Scientist: The target is a UL30 family ribosomal protein from a Candidatus Woesearchaeota archaeon.

Target sequence: MATTTTQSVKTKATKAAHNPTPNQRVAVILIRSMINKRTEVRDTLKMLRLHRQNACTVHTKTQSILGMLRKVKDCTTFGEIDDETYKTLCEKRGQQDPNNKGALKPYFRLSPPRGGFERKGTKKPYSVGGALGYRGNNINDLIRSML

Starting binder: SRAEALWQLLLIYYEAGNKREFLRTGRRYIREMERAARGDPDGQEDLRIFREAYRDRKREYAEEARREARQ

Predicted complex (target, then binder):
């Protein structure tokens, strides 16, 4: 019943362990340009519908999605998006999809984050103070700063 | 929607490396999106990008098949 901010001091699996089902939502944001000629990375970004800088897409956390995220970890950042952040994302950036009645388009266009990315920039992984790759539930604060 | 269901299959076949089903499903997706993205510029751009990726992937799969046949 620790609800303190220090509950996630060692954050390796804190939020993911709370909701480990494959139905959990993962958000991924394209934050670094990559060379168009790298076929596997380029194709995987296309399959994730990440066509522009700061594009964000949200997926059900499946084995296929996790495999794809691993392939693009050097140009994206991703993590488990909670329901509150997802609702806010949809409210502020959602666009109606004329192809899919009653649904939003499968991507969101975000602004650059207020205050910028992590100190070591978009060429270093999150684990060492940069912006790239898996950040767990810290994706939620980033998304909110990009709305 | 039928296009989005096809897309979910494409994700699975792409990640699994299932060449045959990826190409078959990709043709179905293209055909469906030619209809569904009419009047939707974002959908038309998505389709254009996918057609390019499909063409490149088909070429790569064909090259792989030729290499394997020489073995």
């Amino acid at each position: 019943m620790a609800t303190t901010t220090t509950q996630s001091v060692k954050t390796k699996a804190t939020k993911a362990a709370h909701n480990p089902t494959p139905n959990q939502r993962v958000a991924v944001i394209l934050i670094r340009s990559m060379i168009n000629k790298r076929t596997e990375v380029r194709d995987t970004l296309k399959m994730l519908r990440l066509h522009r800088q700061n594009a964000c897409t949200v997926h059900t956390k499946t084995q296929s999605i996790l495999g794809m995220l691993r392939k693009v970890k050097d140009c994206t950042t991703f993590g488990e998006i909670d329901d509150e952040t997802y609702k806010t994302l949809c409210e502020k950036r959602g666009q109606q999809d004329p192809n899919n009645k009653g649904a939003l388009k499968p991507y969101f266009r975000l602004s650059p984050p207020r205050g910028g990315f992590e100190r070591k920039g978009t060429k270093k992984p999150y684990s060492v103070g940069g912006a790239l790759g898996y950040r767990g539930n810290n994706i939620n604060d980033l998304i909110r700063s990009m709305l | 929607s039928r296009a989005e269901a096809l897309w979910q299959l494409l994700l699975i076949y792409y990640e699994a490396g299932n060449k045959r089903e990826f190409l078959r499903t990709g043709r179905r997706y293209i055909r469906e999106m030619e209809r569904a993205a009419r009047g939707d510029p974002d959908g038309q751009e998505d389709l254009r990008i996918f057609r390019e990726a499909y063409r490149d992937r088909k070429r790569e799969y064909a090259e792989e098949a030729r290499r394997e046949a020489r073995q």

Colleague: All structures and binding effects here are computed, and none is measured.

Scientist: Should E4D with E15Y, both in the binder's first helix, go into affinity maturation?

Colleague: That's optional; predicted binding seems unaffected. The shorter Asp4 gives up Glu4's salt bridge with target Arg49 and hydrogen-bonds to target His18. Tyr15 lies against the target's Ser64 and Gly67, as Glu15 does, but loses Met68. Binder Tyr14 also drops its hydrogen bond to the target's Glu40 backbone. The starting binder remains the baseline.

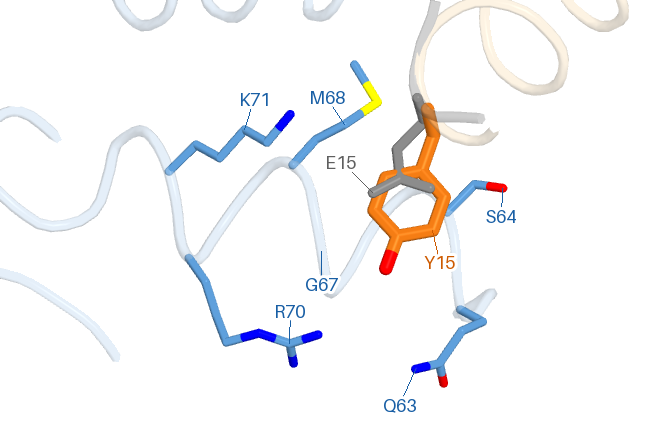
E15Y beside target Ser64, Gly67 and Met68, with the old side chain gray, the new one orange and target residues blue. These views use one predicted model apiece and draw its polar contacts as dashes; only those that persist from model to model count as bonds in the text.

Scientist: True or false: D40Y, in the loop after the binder's second helix, strengthens binding.

Colleague: False; predicted binding weakens. Asp40 sits near the like-charged target Asp97, but it hydrogen-bonds to target Asn99 and pairs with Lys105. Tyrosine keeps only the packing on target Pro98, and binder Asp42 loses its salt bridge to target Arg109. Those polar links probably outweigh any repulsion, so Asp40 stays.

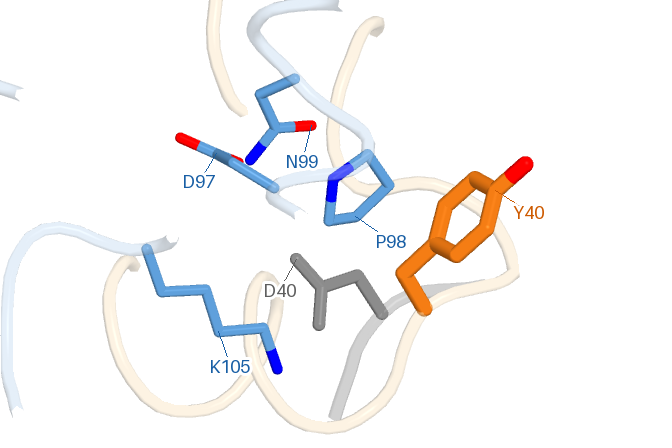
D40Y with target Asp97, Pro98, Asn99 and Lys105.

Scientist: Could you say whether L11W, in the first helix, is a favourable substitution?

Colleague: It is predicted to be strongly unfavourable. Leu11 nestles against the target's Met47 and Met68, both on helices. With tryptophan, the binder cannot be placed reliably on the target. My inference is that the large, rigid indole fits that nonpolar spot poorly.

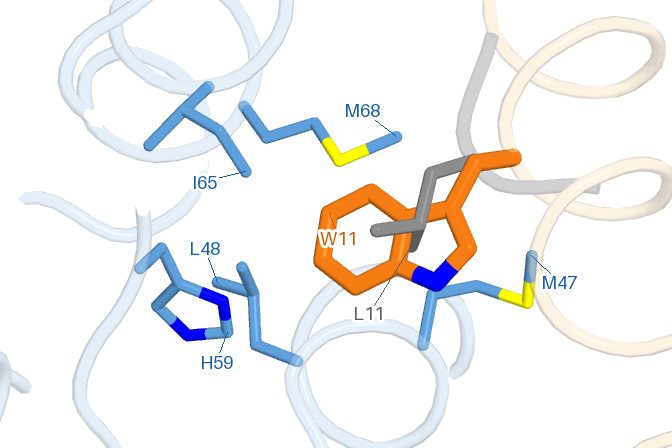
L11W with target Met47, Leu48, Ile65 and Met68.

Scientist: Relative to the baseline, is L11F with D42L a tighter or a looser binder?

Colleague: Far looser, by prediction, with no dependable binding arrangement. The design puts a ring where Leu11 meets the methionines. It also removes the charge from Asp42, in the third helix, which forms salt bridges with target Lys105 and Arg109. Either could hurt, and this design cannot separate them.

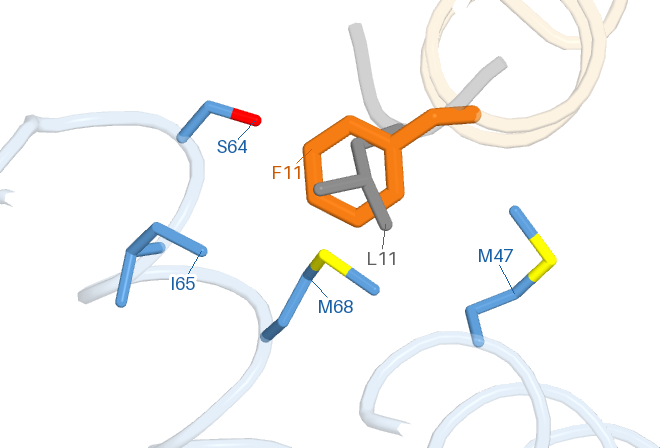
L11F with target Met47, Ser64, Ile65 and Met68.

Scientist: Does I12A, in the first helix, belong in a maturation round?

Colleague: No; it is expected to undermine binding. Isoleucine and alanine both just graze target Ser64, so the local contact doesn't explain it. Farther off, binder Asp40 loses target Asn99 and binder Asp42 loses target Lys105, while the backbones of binder Ala36 and Arg38 pick up Asn99. The binder may sit a little differently.

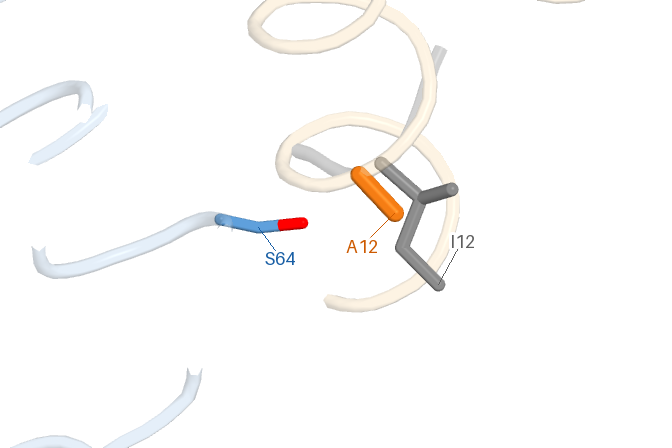
I12A beside target Ser64.

Scientist: True or false: E15Y alone improves binding.

Colleague: False; computed binding is essentially unchanged. Tyr15 again keeps target Ser64 and Gly67 and loses Met68. Elsewhere, binder Glu4 gains target Pro106 and the binder's Ala36 backbone gains target Asn99, while binder Asp42 leaves target Lys105. Position 15 seems to accept an acid or a ring, and the baseline keeps Glu15.

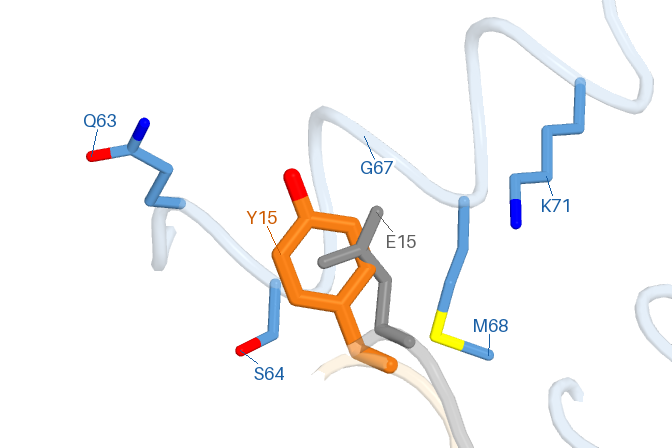
E15Y with target Ser64, Gly67, Met68 and Lys71.

Scientist: Is L11I together with Y14L a favourable change?

Colleague: No, the prediction is much worse and gives no trustworthy complex. Isoleucine moves the branch of binder residue 11 closer to the backbone. One helical turn along, Tyr14 packs against the target's Asp43, Thr44, Met47 and Met68 and hydrogen-bonds to Glu40 and Thr44. Leucine has neither its ring nor its hydroxyl, though the blame can't be divided here.

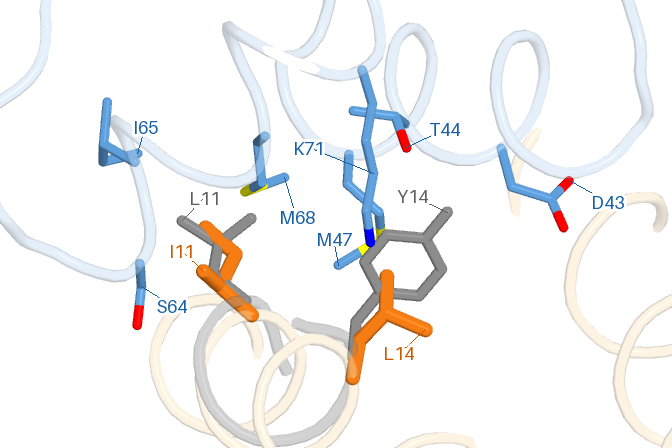
Y14L and L11I with target Asp43, Thr44, Met47 and Met68.

Scientist: Is the Y14S design tighter or looser than the baseline?

Colleague: It is modelled as far looser, and where it would sit is uncertain. Serine has a hydroxyl, but on a very short side chain. Tyr14 probably matters because its ring covers the target's methionines while carrying the hydroxyl out toward Glu40 and Thr44.

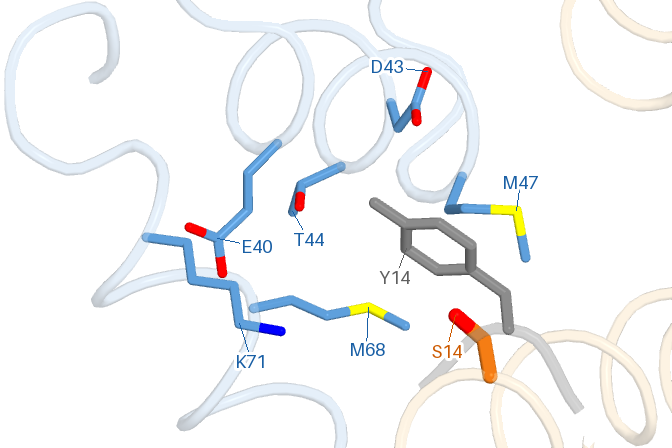
Y14S with target Glu40, Thr44, Met47 and Met68.

Scientist: Should F22T, in the second helix, be taken forward?

Colleague: No; predicted binding suffers badly, and no convincing complex emerges. Phe22 rests on target Met47, whose flexible, sulfur-containing side chain suits aromatic partners. A small, polar threonine probably leaves it less covered, and may also loosen the binder's own helical packing.

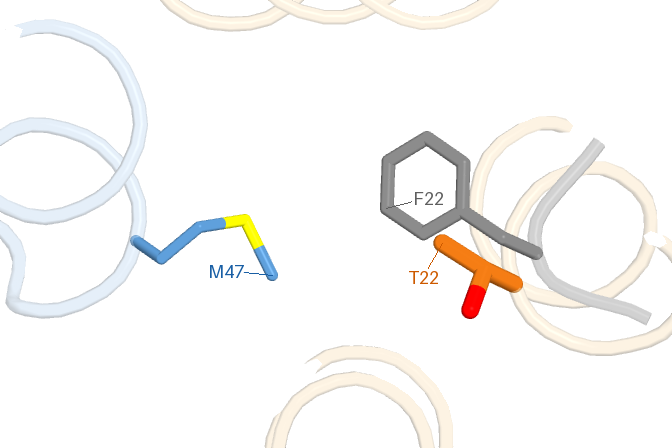
F22T beside target Met47.

Scientist: True or false: L11F by itself strengthens binding.

Colleague: False; predicted binding is far weaker, again without a reliable placement. So this substitution is damaging enough without D42L, whose own effect remains unknown. Every replacement for Leu11 so far appears in a much poorer design, suggesting that target Met47 and Met68 favour leucine's particular shape.

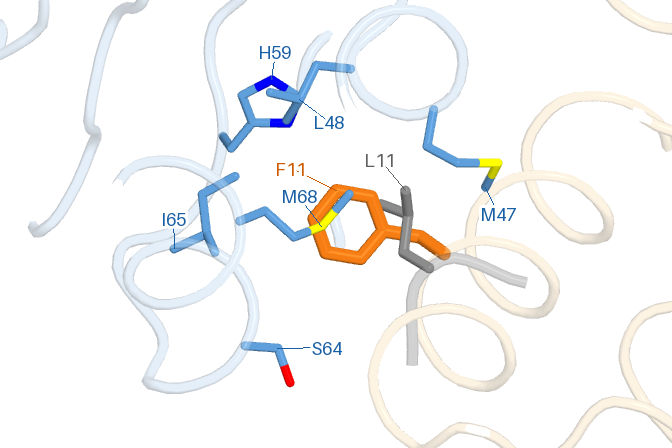
L11F with target Met47, Leu48, Ile65 and Met68.

Scientist: Would you call W7F with Y14I, both in the first helix, favourable?

Colleague: No, strongly unfavourable in the predictions. Phe7 keeps Trp7's packing on target Met47 and Arg49 but cannot donate its hydrogen bond to the Met47 backbone. Ile14 retains only Met47 from tyrosine's broad set of partners. Binder Phe22 also comes off Met47, while binder Phe50 moves onto it. Y14S makes position 14 a suspect, but W7F may contribute.

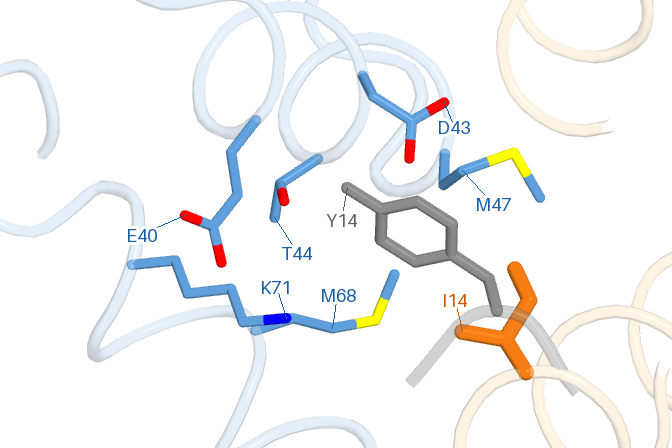
Y14I with target Glu40, Asp43, Thr44, Met47 and Met68.

Scientist: Against the baseline, is W7Y with F22W tighter or looser?

Colleague: Tighter, as computed, and it becomes the baseline. Tyr7 still packs on target Met47 and Arg49, and now hydrogen-bonds to the backbone of Lys46 as well as Met47. Trp22 keeps an aromatic face on Met47, with a larger ring. Either could supply the gain. It comes despite binder Asp40 losing its hydrogen bond to Asn99, Asp42 its salt bridge to Lys105, and Ile49 its packing on Lys46.

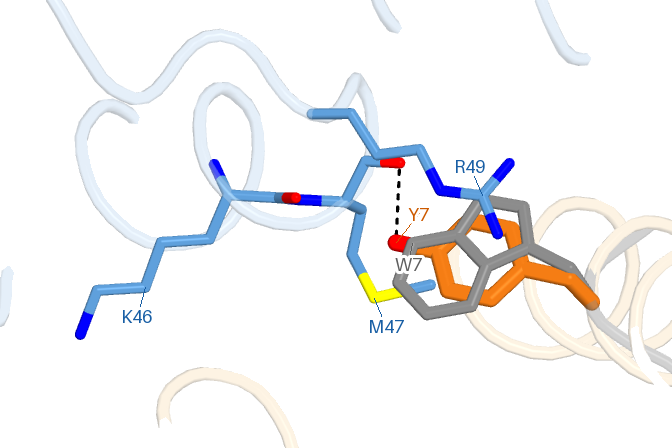
W7Y with target Lys46, Met47 and Arg49, the old binder laid onto the new pose.

Scientist: Is R59A, in the third helix, worth including in maturation?

Colleague: It's optional; binding is predicted to stay about the same. Neither arginine nor alanine makes lasting contact with the target, which fits the lack of effect. The baseline keeps Arg59.

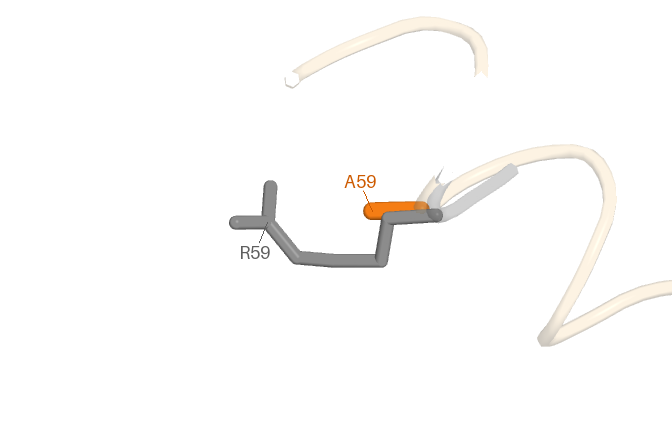
R59A, with no target residue close enough to draw.

Scientist: True or false: I12N with D46L tightens binding.

Colleague: False; modelled binding falls sharply. Asn12 loses the faint touch on target Ser64, and asparagine is a poor helix former. In the third helix, Leu46 packs on target Tyr107 but cannot keep Asp46's hydrogen bond to it. Binder Tyr14 also slips off target Asp43. Binder Asp42 and Glu45 gain salt bridges to target Lys105 and Arg52, evidently without compensating. Neither substitution can be singled out, and both are dropped.

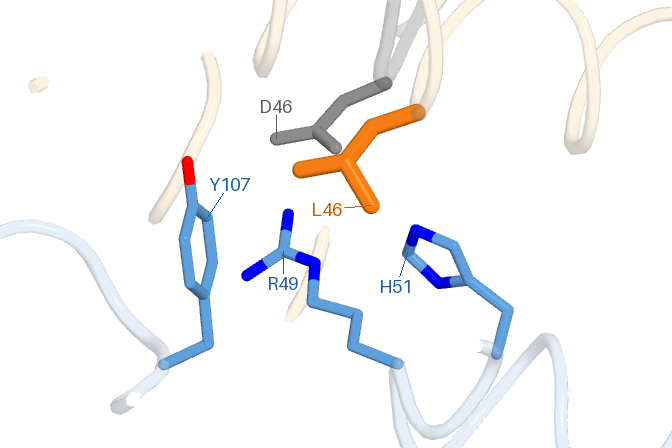
D46L with target Arg49, His51 and Tyr107.

Scientist: Is E60L, in the third helix, a favourable substitution?

Colleague: Yes, it is predicted to be favourable and joins the baseline. Neither Glu60 nor Leu60 has a steady target partner, so the effect looks indirect. Binder Arg57 gains a salt bridge to target Glu40, and binder Ile49 returns to target Lys46. Perhaps removing a nearby acid frees Arg57, or leucine steadies the helix.

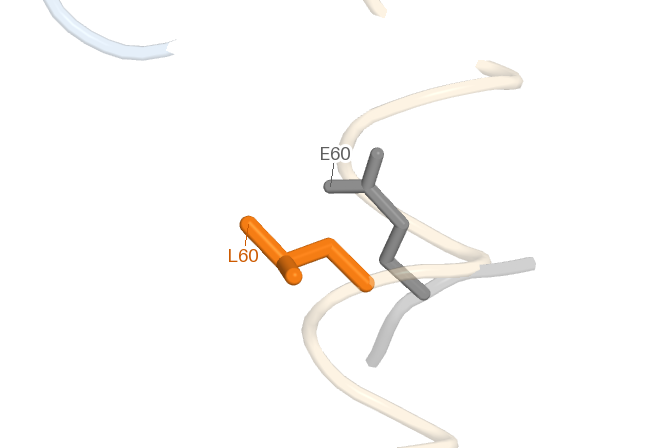
E60L, with no target residue near enough to be shown.

Scientist: Does A53L, in the same helix, bind more tightly or more loosely than the baseline?

Colleague: More tightly, according to the prediction, so it is carried forward. Ala53 only brushes target Lys46, whereas Leu53 lies against Asp43, Lys46 and Met47. It probably fills spare room along that target helix, burying the carbon chain of the lysine and more of the methionine.

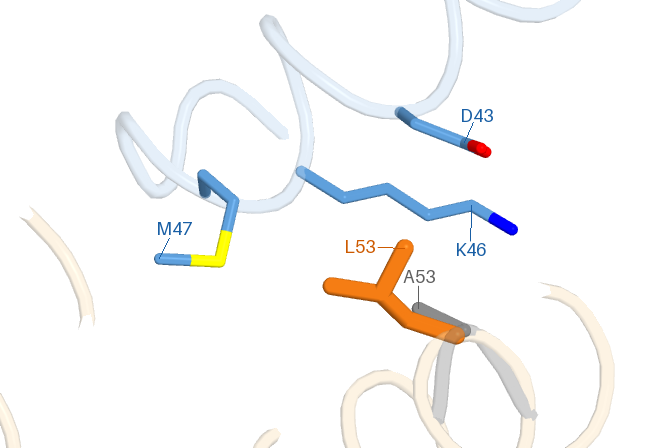
A53L with target Asp43, Lys46 and Met47, the old binder overlaid on the new pose.

Scientist: Should L6F with I12Q, both in the first helix, go into the maturation round?

Colleague: Optional; the expected binding hardly moves. Binder residue 6 has no persistent target contact as leucine or phenylalanine, and Gln12 skims target Ser64 as isoleucine does. Position 12 apparently can be polar, at least in this pairing. The baseline stands.

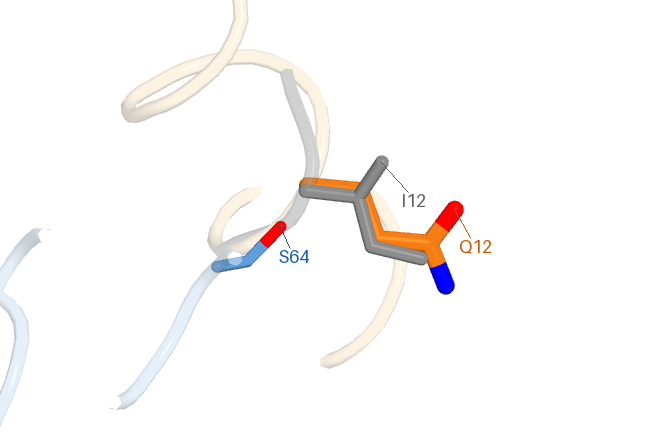
I12Q beside target Ser64.

Scientist: True or false: I12L with R28A improves binding.

Colleague: False; predicted binding is about equal, so neither is kept. Leu12 makes the same marginal contact with target Ser64, and residue 28, in the second helix, stays clear of the target either way. Leucine and glutamine at position 12 occur in neutral designs, and the shorter alanine and asparagine in poorer ones. Size or helix support may matter, but only alanine is tested alone.

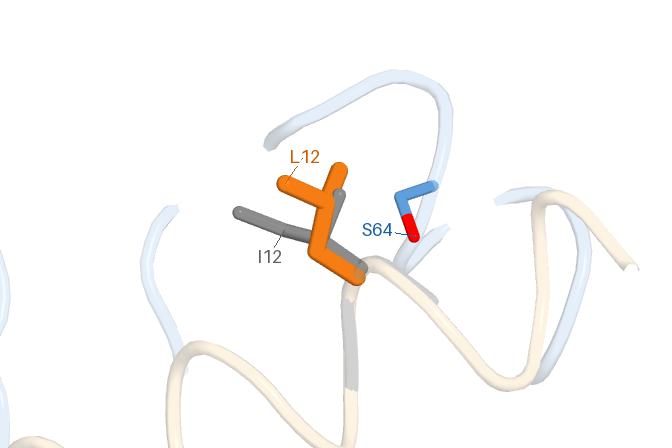
I12L beside target Ser64.

Scientist: Which design is best overall?

Colleague: The one carrying W7Y, F22W, E60L and A53L. Its predicted binding is far better than the starting binder's, and its interface is modelled with confidence.

Final binder: SRAEALYQLLLIYYEAGNKREWLRTGRRYIREMERAARGDPDGQEDLRIFRELYRDRKRLYAEEARREARQ

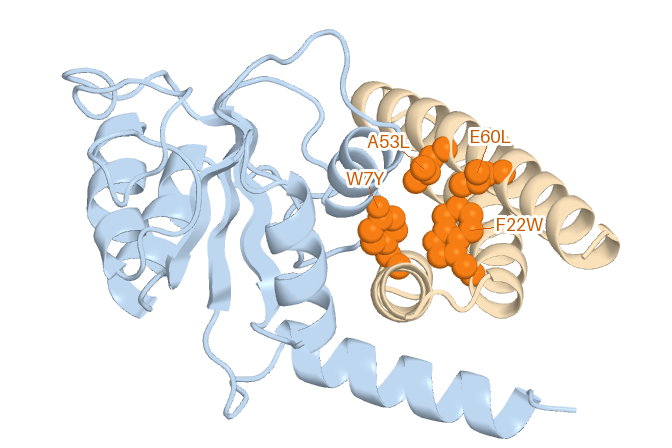
The final complex, with the target pale blue, the binder pale orange and the side chains that differ from the start as orange spheres.

Scientist: So what does this target want from a binder?

Colleague: The predictions favour close nonpolar packing around target Met47 and neighbouring Met68. On the binder, that means leucine at 11, tyrosine at 14 to pack and hydrogen-bond to target Glu40 and Thr44, an aromatic at 22, and leucine at 53. Position 7 suits a ring that can also hydrogen-bond to the target backbone, and Tyr7 with Trp22 is the preferred pair.

Around that core, the best model has binder Glu4 paired with target Arg49, Asp40 with Lys105, Asp42 with Arg109, Asp46 with Tyr107, and Arg57 with Glu40 and Asp43. Of these, only position 40 is tested alone, and position 4 seems tolerant. Leucine at 60 appears to help indirectly, while positions 15 and 59 allow some freedom.

The predictions argue against aromatic rings at 11, small or aliphatic replacements for Tyr14, threonine at 22, alanine at 12, and trading the acid at 40 for tyrosine.